The target was inorganic diphosphatase from Bacilli.

Target sequence: MKFKERIFSGVIDRPVGFEDSFGNVYPINYGYIPELMGGDGEEQDVYIVSHDQQQPLEVFTGKLVAIIRRRDDIEDKWVLAPLDEKVNKDLIAEQTYFMEQYFDSWIEMVEENNDSSKGGYK

Starting antibody Fv, numbered sequentially along each chain: VH: EVQLVESGGGLVQPGRSLRLSCTASGFHFRFAAMSWVRQAPGKGLEWVAEILNLSDGVHTEYAESVKGRFTISRDDSKSIVYLQMNSLRTEDTALYYCTRDLPYWDVEEDEPGLGMDVWGKGTTVTVSS VL: DIQMTQSPSSVSASVGDRVTITCRASQSVGSFLNWYQQKPGKAPKLLIYAADSLQSGVPSRFSGSGSGTDFTLTISSLQPEDFASYFCQQDYTDVLTFGGGTKVEME

Backbone model:
Amino acid sequence: MKFKERIFSGVIDRPVGFEDSFGNVYPINYGYIPELMGGDGEEQDVYIVSHDQQQPLEVFTGKLVAIIRRRDDIEDKWVLAPLDEKVNKDLIAEQTYFMEQYFDSWIEMVEENNDSSKGGYK
Amino acid sequence: EVQLVESGGGLVQPGRSLRLSCTASGFHFRFAAMSWVRQAPGKGLEWVAEILNLSDGVHTEYAESVKGRFTISRDDSKSIVYLQMNSLRTEDTALYYCTRDLPYWDVEEDEPGLGMDVWGKGTTVTVSS
Amino acid sequence: DIQMTQSPSSVSASVGDRVTITCRASQSVGSFLNWYQQKPGKAPKLLIYAADSLQSGVPSRFSGSGSGTDFTLTISSLQPEDFASYFCQQDYTDVLTFGGGTKVEME
Repeated sequence: MKFKERIFSGVIDRPVGFEDSFGNVYPINYGYIPELMGGDGEEQDVYIVSHDQQQPLEVFTGKLVAIIRRRDDIEDKWVLAPLDEKVNKDLIAEQTYFMEQYFDSWIEMVEENNDSSKGGYK
Repeated sequence: EVQLVESGGGLVQPGRSLRLSCTASGFHFRFAAMSWVRQAPGKGLEWVAEILNLSDGVHTEYAESVKGRFTISRDDSKSIVYLQMNSLRTEDTALYYCTRDLPYWDVEEDEPGLGMDVWGKGTTVTVSS
Repeated sequence: DIQMTQSPSSVSASVGDRVTITCRASQSVGSFLNWYQQKPGKAPKLLIYAADSLQSGVPSRFSGSGSGTDFTLTISSLQPEDFASYFCQQDYTDVLTFGGGTKVEME
């Protein structure tokens, strides 16, 4: 089953450069996976993380590489990366900081990563 | 509201061909995996084929009983899934359902799975001489 | 292909009874197992996914359990609308397979 490779497609509704009502300017593409089972019709929010400079997107297909948990929030954020990339915890932390700095959150890696995940940025 | 509407069923002779259509609405069709599932009169369910878009192209899978004879395809611009059925046999007689195959996160396996969360009403194919 | 074997093939029960249906896979499917309900003349409806997770809108009297090769669907107190056929289905492999079904009918 292709989904067992953790490949998902997402709709980007806050592309690179988007400014929200709180004044945040998105340095990466952010969007959602339209429907997952168990979400009661709610979308799964997704950050797109990549070693490459991102351009604004409308859609994305990527591999689930991490889940961002928030201590006092029941909704997790998923992190997708391009299929040909391995991303580490440090890059995810860096690229999501613009938003995650406002929450008590942590990154749980889904794929095995032997490089900087042990001593990476938090 | 999510809806799947099948059409194209009918009575055909063995060895002939038939094409089924499934018109989808109410969801982001291009991102969804879709299947055909059939049910012979008075019998159980048999999965027939699945189609999924990935970044490297369209991926399909077939039940062994239909490989080489049936072809699943999709037209994302029209939100339609097709099932081309060639070399039909009497054992292909069934009610054919279209399904949306929705991913779920399996916490125990730390992997995604699929469930057929939306079904159409089906279209009947009868193969008889 | 993974063969899915359901038992019993049918069960006669009364409203209020506890009904248990089993499903056995020919090889391990982990927890990648779904359950469907089909009422006469209707399309199937997803009840349980991932072996034990209840689909939205499904009454809590339905529950699933098991992993690997042996799975159970339980209806804790049968209701009139629960007389139907029930099918398990594995989604571990790319080739999906259903069990043969279990018909729950009025005694």

All structures and effects on binding were computed, not measured.

## Design 1: heavy-chain E111Q / light-chain L96Q

Heavy-chain E111, in CDR-H3, formed a salt bridge with target R6, while light-chain L96, in CDR-L3, had no consistent target contact. With glutamine at both, the design was predicted to bind far more weakly, and the starting Fv remained the working design. The complex could not be modelled reliably. Losing the charge pair may have hurt, but the light-chain edit could also have contributed.

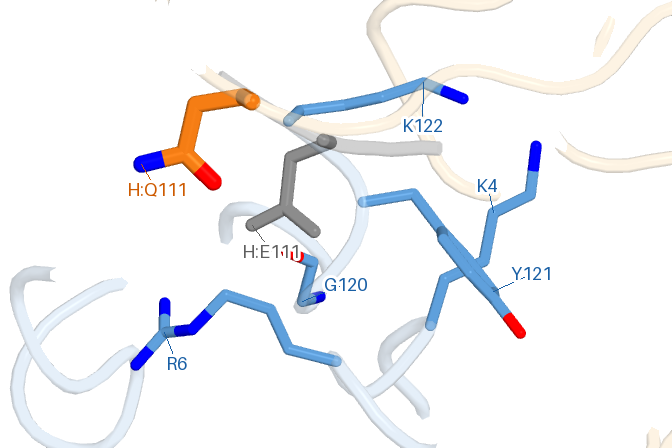
Heavy-chain E111Q with target K4, R6 and Y121, showing the old side chain in gray, the new one in orange and target residues in blue. Only one of the repeated predictions is pictured each time, with dashes for its possible hydrogen bonds; the text follows the consensus of the predictions, so the two can differ.

## Design 2: heavy-chain S55N/V107E

Heavy-chain S55, in CDR-H2, rested against target T61, and heavy-chain V107, in CDR-H3, had no lasting contact. Predicted affinity increased, and this became the working design. The asparagine reached target L83 as well as T61, and the glutamate formed a salt bridge with target R69. Either the longer reach or the complementary charge could explain the gain.

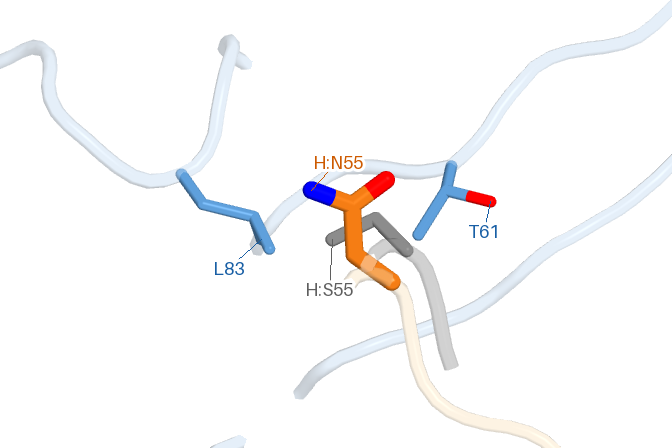
Heavy-chain S55N with target T61 and L83.

## Design 3: heavy-chain L102Y

Heavy-chain L102, in CDR-H3, lay against the target loop at E35, L36 and M37. Tyrosine was predicted to diminish binding sharply and was not kept. No dependable binding orientation emerged. The larger, rigid ring probably did not fit where leucine had met the loop.

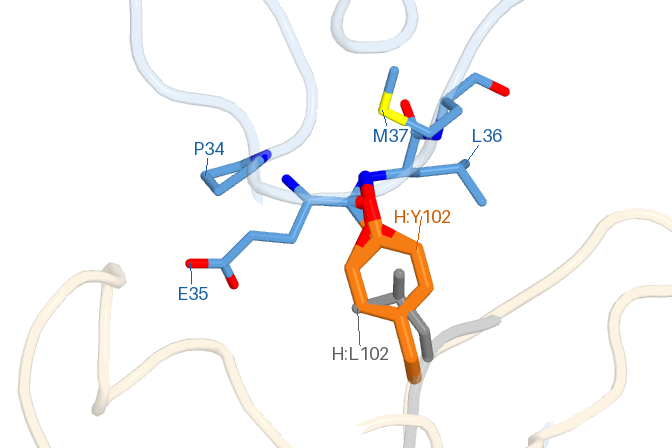
Heavy-chain L102Y with target P34, E35, L36 and M37.

## Design 4: heavy-chain N55T/G115R

Heavy-chain N55 touched target T61 and L83, whereas G115 in CDR-H3 only grazed target M37. Predicted affinity decreased steeply, so both edits were dropped. The antibody's placement was too uncertain to assign contacts. Arginine may have crowded a spot suited to glycine, or the branched threonine may have fitted poorly.

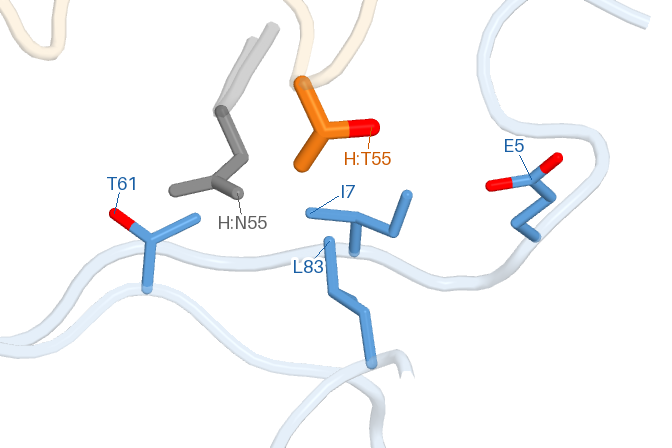
Heavy-chain N55T with target E5, I7, T61 and L83.

## Design 5: heavy-chain F31V

Heavy-chain F31, in CDR-H1, covered a patch formed by target S9, G10, V11, P34 and V59. The valine variant was predicted to bind far more tightly and became the working design.

Valine touched the same residues, but the antibody shifted on the target. Heavy-chain H28 now met target V11, and heavy-chain R30 gained contact with target V59 and a salt bridge with E58. Heavy-chain N55, L102 and P103 lost touch with target L83, L36 and F3, respectively. The smaller side chain probably let CDR-H1 settle against the target's strands while still covering the patch.

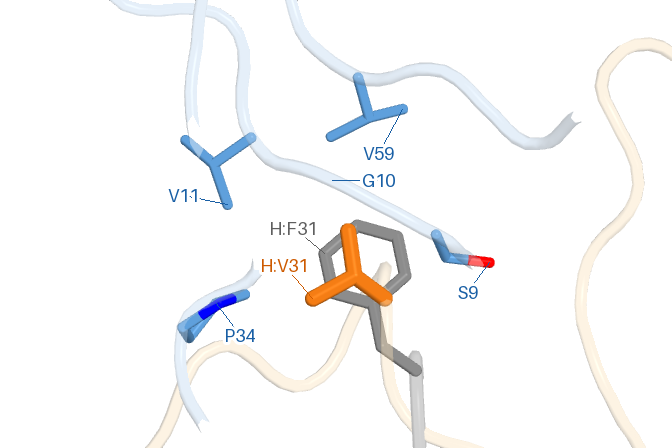
Heavy-chain F31V with target S9, G10, V11, P34 and V59.

## Design 6: heavy-chain D110R/P112N

In CDR-H3, the backbones of D110 and P112 hydrogen-bonded to target R6 and K2, respectively, and the proline also touched target E5, R6 and F8. The pair of edits was predicted to boost binding and was carried forward.

The arginine lay against target V110 and hydrogen-bonded to the backbone of M109 and V110. The asparagine kept the contacts with target K2, E5 and F8 and added hydrogen bonds to the backbone of K4 and R6. Heavy-chain L102 regained target L36, and the salt bridge from heavy-chain E107 to target R69, which had lapsed, returned. Both new side chains could donate hydrogen bonds, but simply removing a rigid proline or a negative charge might also have helped.

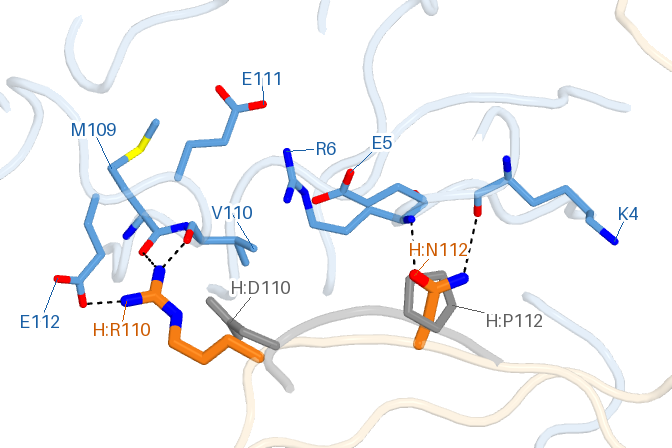
Heavy-chain D110R/P112N with target K4, E5, R6, M109 and V110.

## Design 7: heavy-chain W105R / light-chain Y49I

Heavy-chain W105, in CDR-H3, sat among target R6, F8, L64, W78 and V110. Light-chain Y49, in the framework, touched target M37 and hydrogen-bonded to the backbone of G38. The variant was predicted to bind more weakly and was set aside.

Arginine retained only target L64 and W78, and isoleucine made no consistent contact. Heavy-chain V31 also lost target G10, and heavy-chain L102 lost L36 and M37. A charge probably suited the largely hydrophobic tryptophan site poorly, though either edit could have caused the decline.

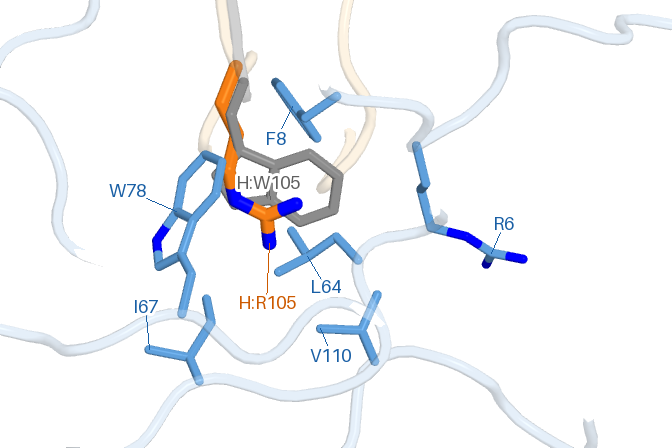
Heavy-chain W105R with target R6, F8, L64, W78 and V110.

## Design 8: heavy-chain N112T

Heavy-chain N112 hydrogen-bonded to target K2, K4 and R6 and touched E5 and F8. Threonine left predicted affinity about the same, and the working design kept asparagine. The bonds to target K2 and R6 and the contact with F8 survived, suggesting that another small polar residue could serve and that the bond to K4 was dispensable.

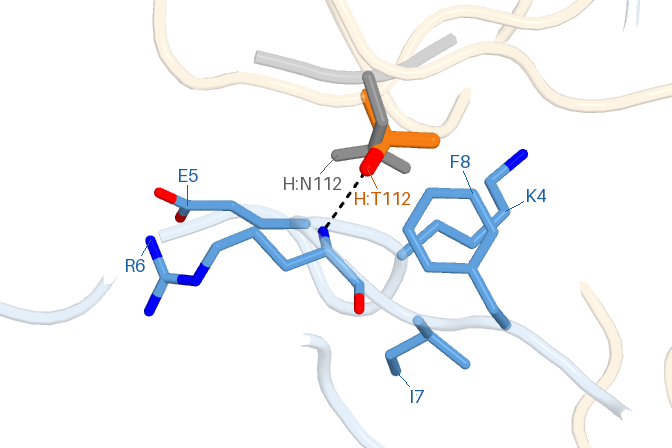
Heavy-chain N112T with target K4, E5, R6, I7 and F8.

## Design 9: heavy-chain R30K/H59Y

Heavy-chain R30, in CDR-H1, paired with target E58 and leaned on V59, while H59 in CDR-H2 touched target F3. The design was predicted to bind about as tightly as before, and neither edit was retained. Lysine kept target V59 but lost the salt bridge, and tyrosine reached target K4 as well as F3. These changes may each have been minor, or they may have cancelled out.

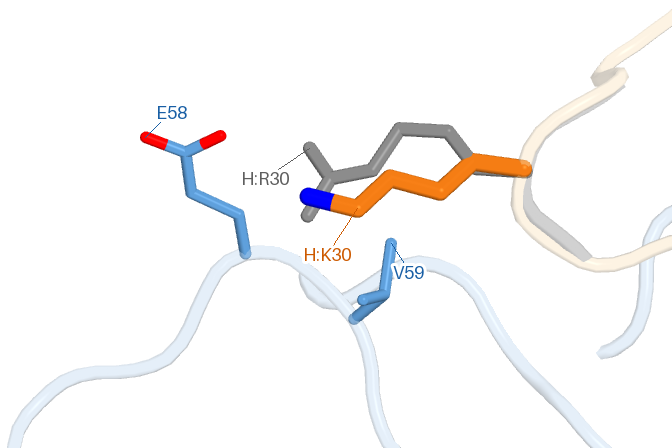
Heavy-chain R30K with target E58 and V59.

## Design 10: heavy-chain W105L

Leucine replaced the CDR-H3 tryptophan that contacted target R6, F8, L64, W78 and V110. Predicted affinity decreased greatly, and tryptophan stayed. The modelling gave no trustworthy complex. This lone edit suggested that hydrophobicity was not enough, and that the site needed the reach and broad surface of the indole ring.

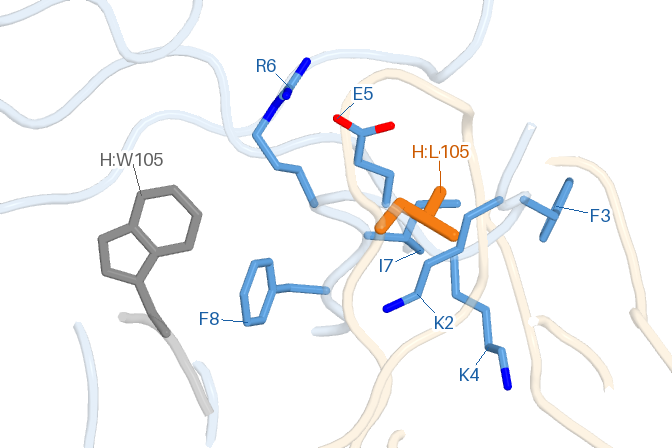
Heavy-chain W105L, overlaid on the working design's pose, with target K2 through F8.

## Design 11: heavy-chain L52S

Heavy-chain L52, in CDR-H2, only brushed target I7 and S9. Serine was predicted to leave binding essentially unchanged and was not adopted. It had no stable target contact, although heavy-chain R110 gained a backbone hydrogen bond to target R6, and heavy-chain E111 gained packing and a salt bridge with the same residue. The leucine had probably contributed little.

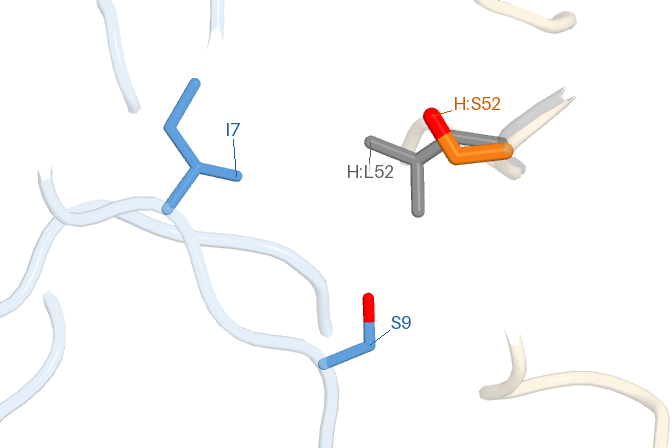
Heavy-chain L52S with target I7 and S9.

## Design 12: heavy-chain R110L

Heavy-chain R110 rested on target V110 and hydrogen-bonded to the backbone of M109 and V110. With leucine, predicted affinity held roughly steady, and the working design was unchanged. A backbone hydrogen bond to target R6 replaced the arginine's contacts. Heavy-chain L102 lost target L36 and M37, and heavy-chain P103 lost its bond to M37. The contacts did not explain why these losses cost so little, but arginine itself appeared inessential.

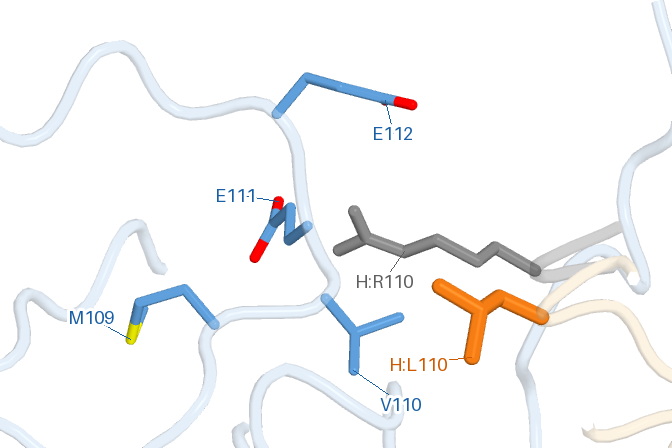
Heavy-chain R110L with target M109, V110, E111 and E112.

## Design 13: heavy-chain A32S/R110Y

Heavy-chain A32, in CDR-H1, had no regular target contact, and heavy-chain R110 engaged target M109 and V110. Together the edits were predicted to diminish binding severely and were discarded. No clear binding mode was found. Since leucine had been tolerated at heavy-chain 110, losing arginine was an unlikely cause by itself. Tyrosine may have been too bulky, or serine may have disturbed CDR-H1.

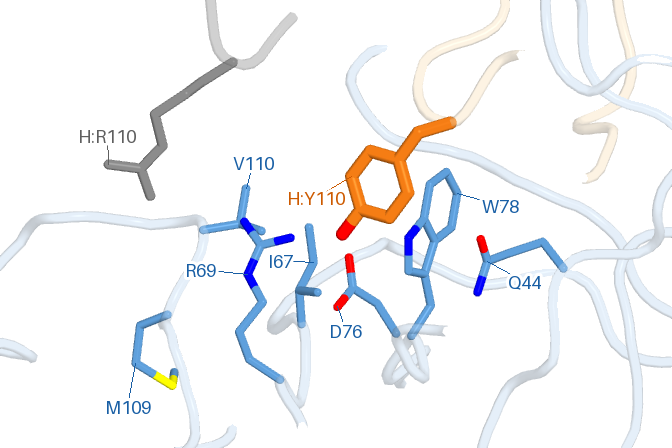
Heavy-chain R110Y, overlaid on the working design's pose, with target I67, R69, W78, M109 and V110.

## Design 14: heavy-chain F27L / light-chain Y49F

Heavy-chain F27, in CDR-H1, made glancing contact with target E35. Light-chain Y49 touched target M37 and hydrogen-bonded to the backbone of G38. Little changed in predicted affinity, and neither edit went forward. Leucine had no persistent contact, while phenylalanine lay against target M37 and G38 without the hydrogen bond. The tyrosine hydroxyl therefore seemed to add little.

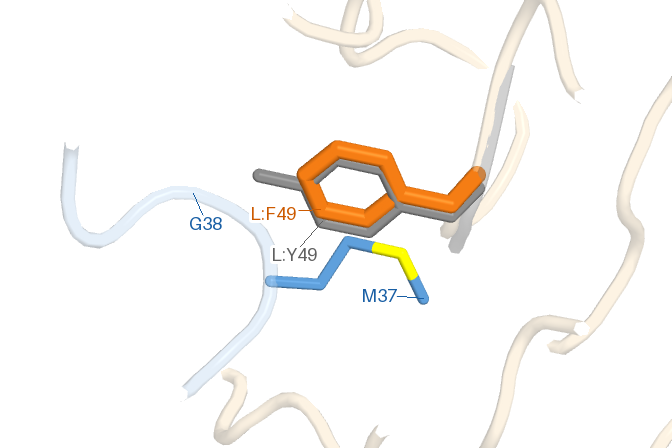
Light-chain Y49F with target M37 and G38.

## Design 15: heavy-chain W105T / light-chain Y49F

Heavy-chain W105 contacted target R6, F8, L64, W78 and V110, and light-chain Y49 met target M37 and G38. This combination was predicted to bind much more weakly and was dropped.

The antibody shifted, threonine reached only target F8 and W78, and phenylalanine had no firm contact. Heavy-chain V31 lost target G10, and heavy-chain L102 lost L36 and M37. Light-chain Y49F had been tolerated in design 14, so the small threonine was the likelier cause, though it was not tested alone.

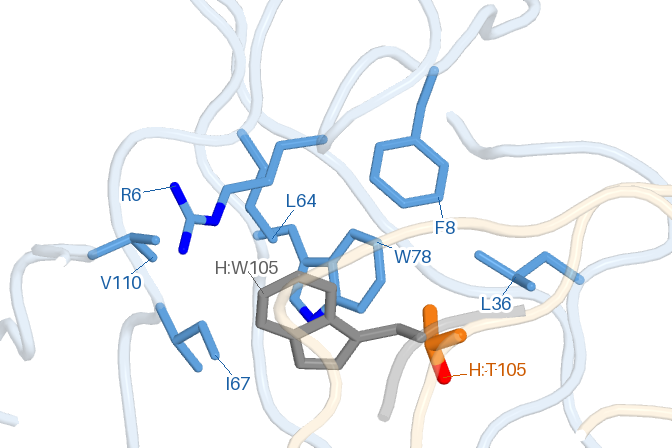
Heavy-chain W105T with target R6, F8, L64, W78 and V110.

## Design 16: heavy-chain H59F/P103F

Heavy-chain H59 touched target F3. Heavy-chain P103, in CDR-H3, sat against target F8 and L36 and shared a backbone-to-backbone hydrogen bond with M37. Predicted affinity was about the same, and the edits were not kept.

Heavy-chain F59 met target F3 and K4, and heavy-chain F103 met K4 and F8. Heavy-chain residues 102 to 104 lost their hold on target L36 and M37, while heavy-chain R100 gained packing with target E35, and heavy-chain E111 engaged target E5 and R6. The new contacts may have offset the losses.

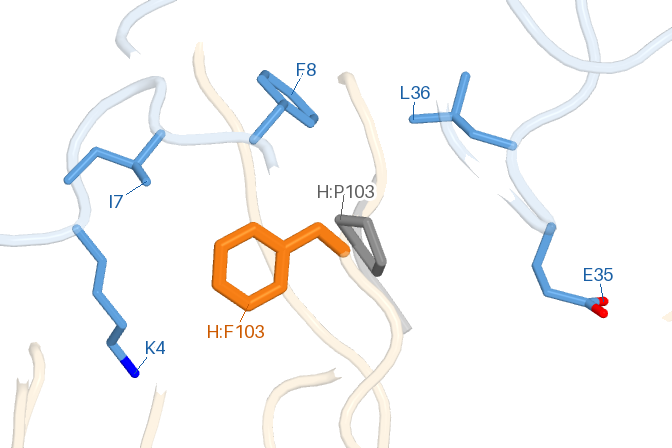
Heavy-chain P103F with target K4, I7, F8, E35 and L36.

## The overall best design

Design 6 was the best overall. It carried heavy-chain F31V/S55N/V107E/D110R/P112N with no light-chain edits, and was predicted to bind far more tightly than the starting Fv, through a confidently modelled interface.

Final sequence: VH: EVQLVESGGGLVQPGRSLRLSCTASGFHFRVAAMSWVRQAPGKGLEWVAEILNLNDGVHTEYAESVKGRFTISRDDSKSIVYLQMNSLRTEDTALYYCTRDLPYWDEEERENGLGMDVWGKGTTVTVSS VL: DIQMTQSPSSVSASVGDRVTITCRASQSVGSFLNWYQQKPGKAPKLLIYAADSLQSGVPSRFSGSGSGTDFTLTISSLQPEDFASYFCQQDYTDVLTFGGGTKVEME

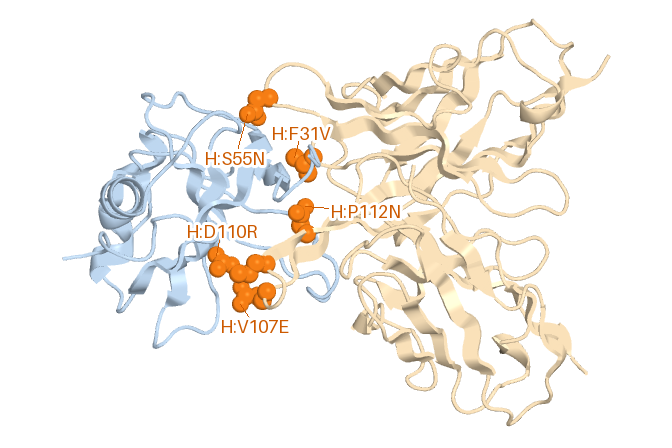
The whole final complex, with the target in pale blue, the antibody in pale orange and side chains that differ from the start as orange spheres.

## What the predictions favored

CDR-H3 carried much of the modelled interface. The predictions favored tryptophan at heavy-chain 105, against target F8, L64, W78 and V110, and leucine over tyrosine at heavy-chain 102, against target E35 to M37. In CDR-H1 they strongly favored compact valine over phenylalanine at position 31, facing target S9 to V11.

Heavy-chain N55 near target T61 and an acidic heavy-chain E107 opposite target R69 were favored as a pair. So were heavy-chain R110 and N112, both bonded to the target backbone, although leucine at 110 or threonine at 112 did about as well. Heavy-chain 27, 30, 52, 59 and 103 tolerated the substitutions tried, and light-chain 49 could meet target M37 with tyrosine or phenylalanine when heavy-chain W105 was present.

The predictions argued most clearly against shrinking heavy-chain 105 or placing a large ring at heavy-chain 31 or 102. Evidence from paired edits also counselled against heavy-chain N55T/G115R, heavy-chain A32S/R110Y, heavy-chain E111Q with light-chain L96Q, and heavy-chain W105R with light-chain Y49I.